The target is a bacterial ACT domain-containing protein: MAVTVKKVSIWRTEVEDRPGTLARVLEPLAGAGADLKVVMGYRYPGEGSRAAIEVYPVSGKKLTAAAQSAGLSPVSIPTLLVEGDDRPGLGQKLSAALGEGGINISYVVAQVVGRKFSAVYGFPAGTDAARASALIKKAAAPPPKPAKRKKPAKRKKK

The starting design is a 77-residue minibinder: DVRWLVYVVRVRNGKVTVTVENPEDVEEVEAELEDDGRIARIRFKLKDGTVVRTVIMFNPPPDYEWLVVVKVRRRRS

Predicted structure:
Amino acid sequence: MAVTVKKVSIWRTEVEDRPGTLARVLEPLAGAGADLKVVMGYRYPGEGSRAAIEVYPVSGKKLTAAAQSAGLSPVSIPTLLVEGDDRPGLGQKLSAALGEGGINISYVVAQVVGRKFSAVYGFPAGTDAARASALIKKAAAPPPKPAKRKKPAKRKKK
Amino acid sequence: DVRWLVYVVRVRNGKVTVTVENPEDVEEVEAELEDDGRIARIRFKLKDGTVVRTVIMFNPPPDYEWLVVVKVRRRRS
């Protein structure tokens, strides 16, 4: 089974890291009908109480306005969203293909829910996202079926 | 119908801690670190039997706490 790979525009806000912050950011998006595929948050311990919340997708007039009101704005960090059916070792295989292709990865967050795989790959600025996407698609592709098929028997009926 | 699993993964001082926003939905949670803390593996078993596995790879340098929020979408049938 192949995967789908999309170059995605992540929307980000920086917030104080305190209880309820995630809900406060997400509530307006939910009210605008968001169907988020990606929700991430992170912080650096040496930065006091600062954190970042990142979401995807943000599209359409209503949701975009809600996201902007929540303090979110799009980031230009090259980011790929990979989705498909899970297989043993899929995540490791994809990461290995990127490394063998000379592509640095800033972060990966991969998850499997039931049989569904999804992963967000963040890359350093200037990374060739199209090439990264191609490497991922090739690594996830199943082997081609053998071309050897039996010829149909030559039988004549009356 | 969409249900969300929202949790925070904190990695610091070679240890991983997982805090679940709605713990009443979760039966089990396990977490471990690999590769000198560069890989965190988290496994949830939800009360409806759903298993969620998360892997975070290529973490920042060791002086960071990596706070990750992963939203998991599942559907009732």

The site is mostly β-strands. Binder strand 5 pairs through backbone hydrogen bonds with target V108, A110, V112 and G114. Binder strand 6 lies against target V39, Y107, Q111 and V113, and forms salt bridges with target R43 and D35.

All structures and effects on binding here are computed, not measured, and reflect how a prediction model rates the interface. Each design mutates the parent, the best binder so far, and is compared with it.

## Design 1

Problem: What does R53→K + I56→E + F58→M + E65→F do?

Solution: It brings a large predicted loss. The parent has salt bridges to target D86 and R43 through R53 and E65, and its I56 rests on target V109. Disturbing these may matter, but the variant cannot be placed reliably.

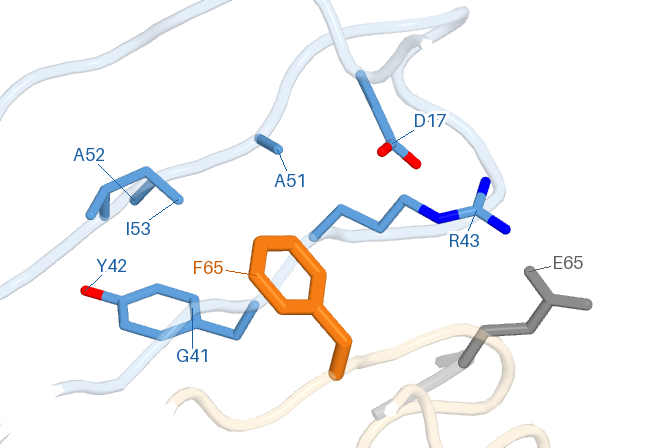
E65→F overlaid on the parent's pose near target D17 and R43, with the old side chain gray, the new one orange and target residues blue. Only one of the repeated predictions is pictured each time, with dashes for its possible hydrogen bonds; the text goes by what most predictions agree on, which may be fewer bonds.

## Design 2

Problem: How does T54→Y + V72→I fare?

Solution: The calculation strongly disfavors it. Y54 gains packing against target V109 and Q111, but position 72 leaves target V113, and binder V51 loses its backbone bond to target G114. The extra bulk may unsettle this end of the interface.

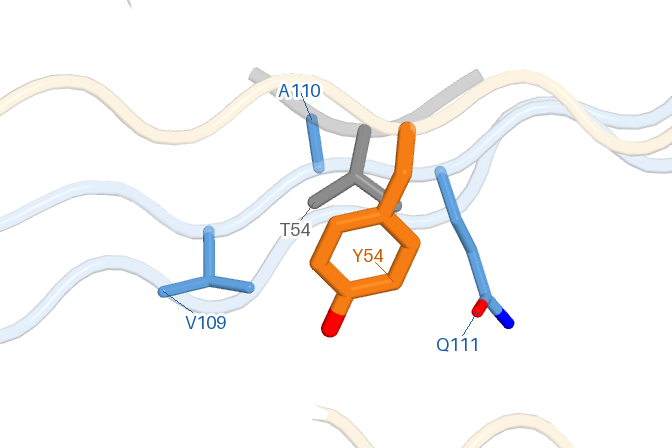
T54→Y beside target V109, A110 and Q111.

## Design 3

Problem: What follows from M57→L + Y64→M?

Solution: Predicted binding is about the same, so the parent stays. Leucine, similarly hydrophobic, keeps methionine's packing and backbone bond with target V108. Position 64 trades a faint contact with target P45 for packing against target Y42.

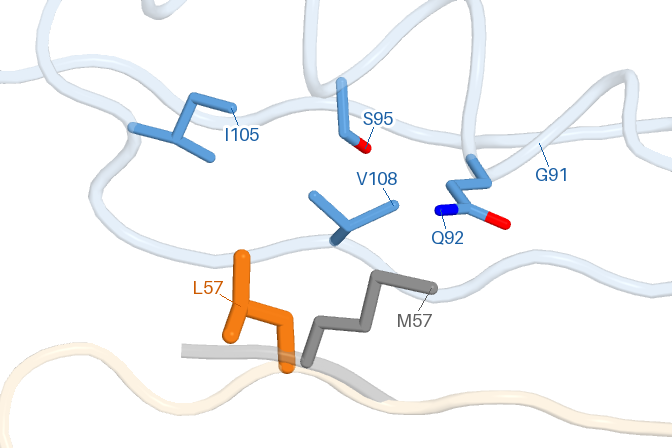
M57→L near target I105 and V108.

## Design 4

Problem: How does T54→E + I56→G + L67→M + R73→K compare?

Solution: It is expected to be a weaker binder. Glycine removes the side chain that covers target V109, and K73 drops the salt bridge to target D35. These losses may outweigh M67's new packing against target L22 and backbone bond to target G41.

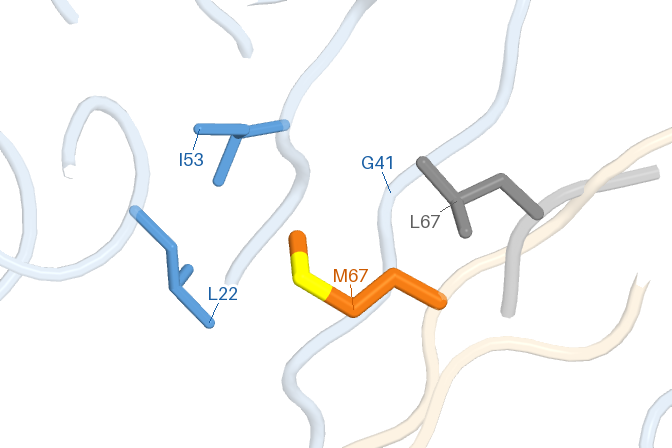
L67→M near target L22 and G41, with the parent overlaid on the new pose.

## Design 5

Problem: What is the effect of D36→G + F44→M + T50→Q?

Solution: A predicted gain makes this the new parent. The contacts do not explain it: positions 36 and 44 have no steady target contact, and position 50 only grazes target V113 before and after. Binder V51 even loses its backbone bond to target G114.

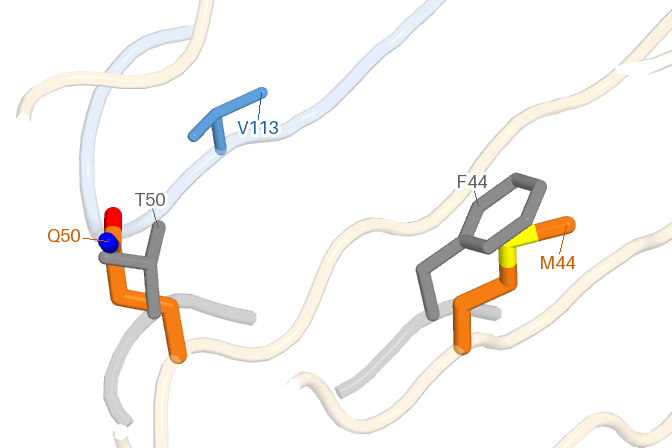
T50→Q and F44→M, with target V113.

## Design 6

Problem: What happens with Q50→D + T54→Y?

Solution: The predicted loss is large. In this parent T54 sits against target Q111; tyrosine gives that up, and binder F58 loses its packing with target Y107. Both designs containing Y54 fare badly, suggesting that a large ring fits poorly here, though neither isolates it.

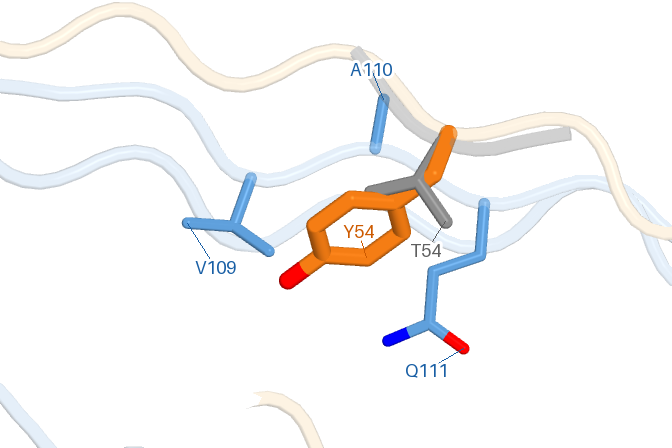
T54→Y alongside target V109, A110 and Q111.

## Design 7

Problem: Where does P61→S + E65→L lead?

Solution: The calculation favors it, and both mutations carry forward. L65 loses the salt bridge to target R43 but keeps the packing and backbone bond. It also removes a negative charge near target D17, which may help. Serine could contribute by relaxing the loop, although it only brushes target P45, as proline does.

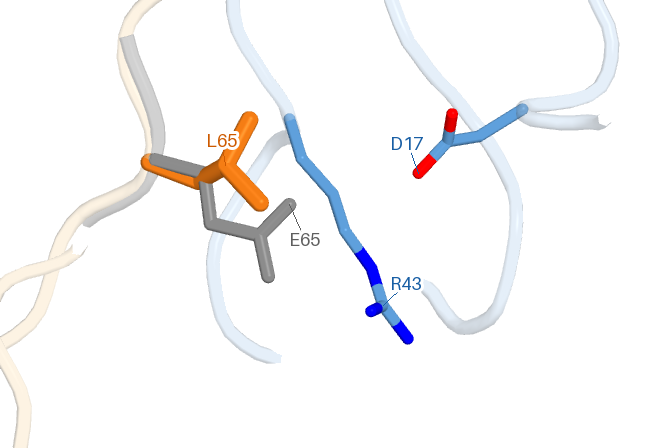
E65→L near target D17 and R43.

## Design 8

Problem: What does R53→L + D63→K do?

Solution: A much weaker binder is expected, with no dependable pose. Leucine cannot reproduce R53's salt bridge to target D86, a plausible cost, but the charge reversal at 63 could also be responsible.

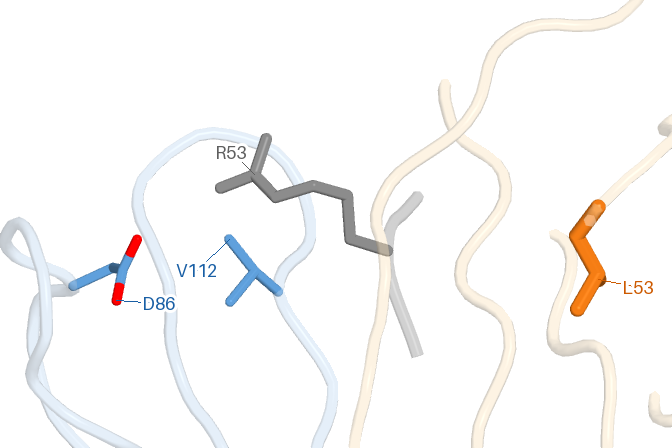
R53→L overlaid on the parent's pose near target D86 and V112.

## Design 9

Problem: How does V51→F + R53→I + D63→Y + W66→M fare?

Solution: It is strongly disfavored by the calculation, and its placement is uncertain. It removes both the arginine that pairs with target D86 and the broad ring that covers target Y42, Y107 and V109. No single mutation can be blamed.

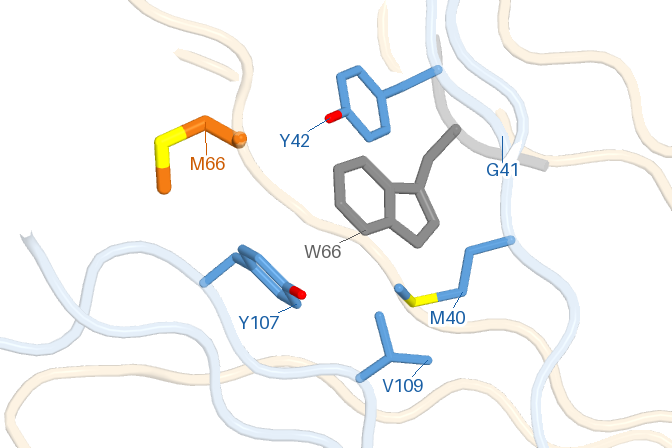
W66→M overlaid on the parent's pose near target Y42, Y107 and V109.

## Design 10

Problem: What comes of M57→L + W66→F?

Solution: The prediction hardly moves, and the parent is kept. L57 retains the contacts with target V108, while F66, still aromatic, covers target Y42, Y107 and V109 as tryptophan does.

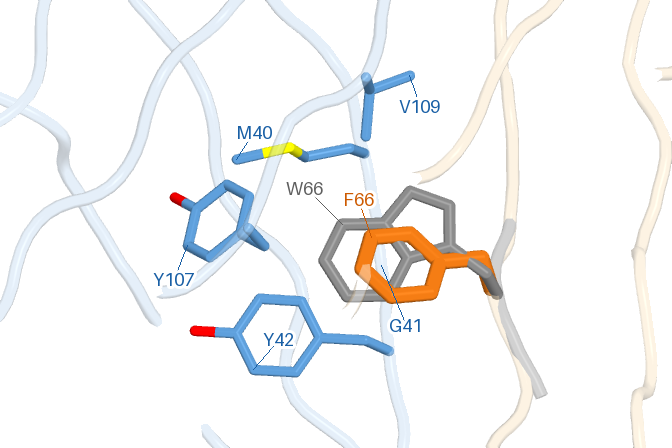
W66→F among target M40, Y42, Y107 and V109.

## Design 11

Problem: How does V6→A + T54→E + V55→T + L65→M compare?

Solution: The result is a large predicted loss. In the parent, positions 54, 55 and 65 engage target Q111, A110 and R43, respectively. The variant has no trustworthy pose, so the cause remains open.

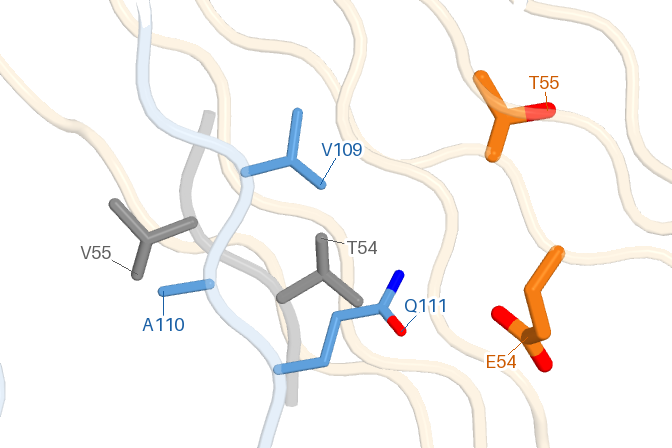
T54→E and V55→T overlaid on the parent's pose beside target V109, A110 and Q111.

## Design 12

Problem: What follows from V55→T + F58→D + P60→R + L65→E?

Solution: This is expected to be a stronger binder and becomes the parent. R60 reaches target S106, where proline has no steady contact, and T55 keeps the backbone bond to target A110. E65 restores the salt bridge to target R43, despite the nearby target D17. Elsewhere, binder W66 gains packing with target M40, and V69 a backbone bond to target V39. Since favored designs change position 65 in both directions, its charge may matter less than its surroundings.

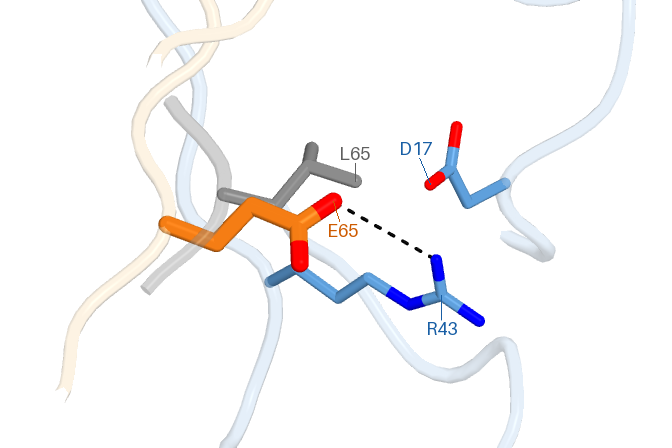
L65→E near target D17 and R43.

## Design 13

Problem: What is the effect of E21→L + Y64→W?

Solution: It gives a predicted gain, and both mutations are kept. W64 lies against target Y44, whereas tyrosine only skims target Y42. Binder D58 now hydrogen-bonds to target Y44 and I56 meets target V109, although R53 loses its salt bridge to target D86. Position 21 has no steady target contact, so the larger ring is a plausible but unisolated cause.

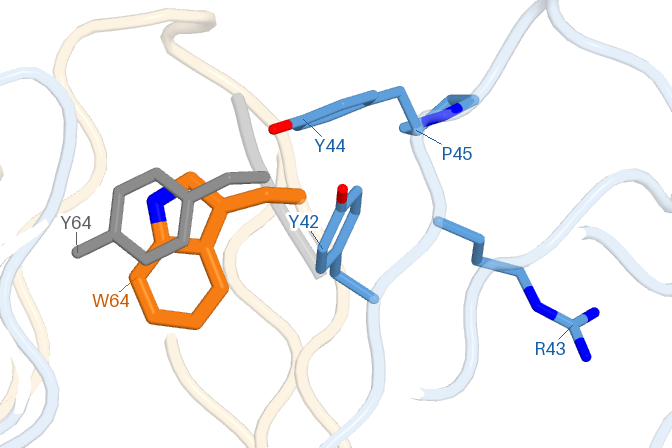
Y64→W beside target Y42, Y44 and P45.

## Design 14

Problem: What happens with V51→M + V52→I + I56→Q + V69→F?

Solution: The calculation disfavors it. The old contacts persist, and F69 adds packing with target L22 and L26, so the contacts offer no clear explanation. One possibility is that polar Q56 suits hydrophobic target V109 less well than isoleucine.

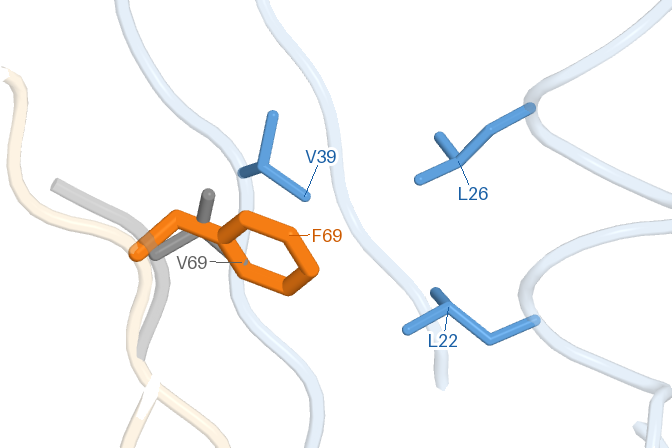
V69→F near target L22, L26 and V39.

## Design 15

Problem: Where does R60→E + W66→F lead?

Solution: It leads to a large predicted loss. E60 gives up arginine's hydrogen bond to target Y44 and packing with target S106 and Y107; binder D58 and S61 also lose their hold on target Y44. F66 no longer covers target M40. Design 10 tolerates F66, which points toward E60, though that earlier parent has no packing between W66 and target M40 to lose.

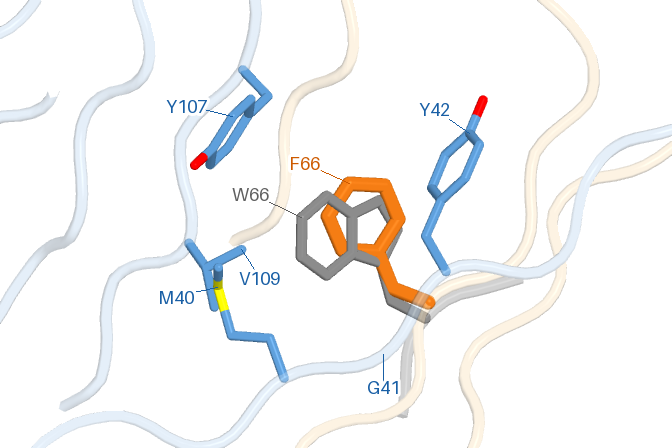
W66→F beside target M40, Y42, Y107 and V109.

## Design 16

Problem: What does T55→W + M57→V do?

Solution: Predicted binding stays level, and the parent remains. W55 adds packing with target A110, V112 and F117, while position 57 shifts from target I105 to target V108. Both backbone bonds survive and binder R53 regains its salt bridge, so added contacts need not improve a prediction.

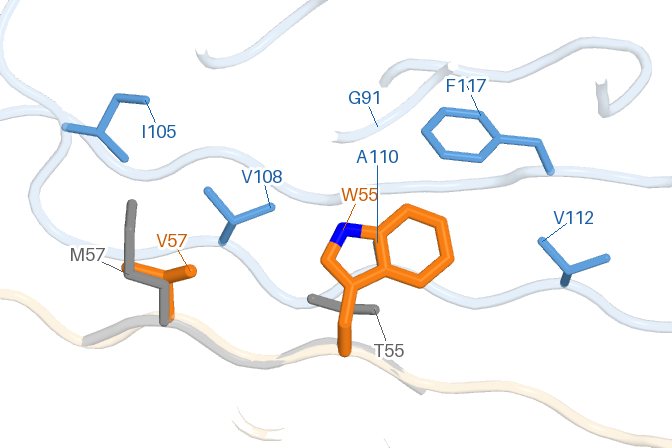
T55→W and M57→V near target I105, V108, A110, V112 and F117.

## Design 17

Problem: How does T55→F + R60→W fare?

Solution: The calculation finds little difference, and neither mutation is kept. F55 adds packing with target V108. W60 loses the hydrogen bond to target Y44 but covers target Y42, S106 and Y107, which may compensate in a way that E60 does not.

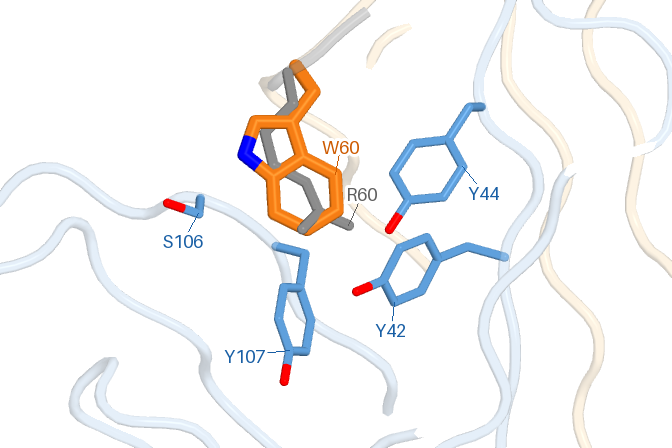
R60→W among target Y42, Y44, S106 and Y107.

## What the predictions favor

Design 13 is the best overall, with a large predicted gain over the start. It carries E21→L + D36→G + F44→M + T50→Q + V55→T + F58→D + P60→R + P61→S + Y64→W.

Its sequence is: DVRWLVYVVRVRNGKVTVTVLNPEDVEEVEAELEDGGRIARIRMKLKDGQVVRTTIMDNRSPDWEWLVVVKVRRRRS

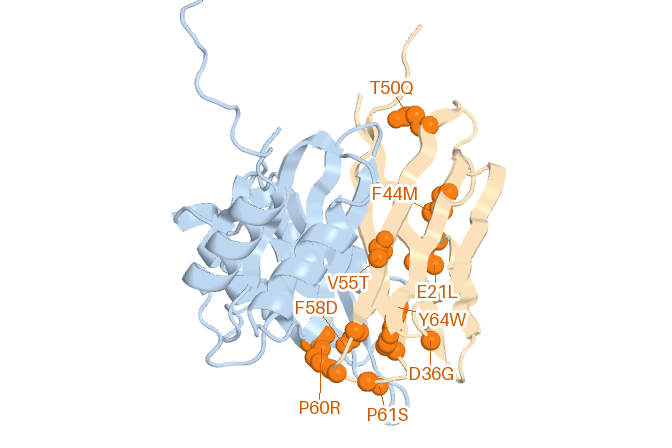
The final complex, with the target pale blue, the binder pale orange and side chains that differ from the start as orange spheres.

The predictions favor a binder that pairs with two target strands. Binder positions 53, 55, 57 and 59 form backbone bonds with target V112, A110, V108 and S106, while 65, 67 and 69 pair with target R43, G41 and V39. Side chains have some freedom here: 55 accepts small or aromatic residues, 57 several aliphatic ones, and 65 glutamate or leucine.

Favored designs place a hydrophobic residue at 56 against target V109 and an aromatic one at 66 across target Y42, Y107 and V109. The best also gathers D58, R60 and W64 around target Y44, with position 60 large enough to cover target S106 and Y107.

The predictions argue against tyrosine or glutamate at 54, glycine or polar residues at 56, glutamate at 60, and replacing R53, even though its salt bridge is absent from the best design. Each of these changes comes with other mutations, so each warning is an inference.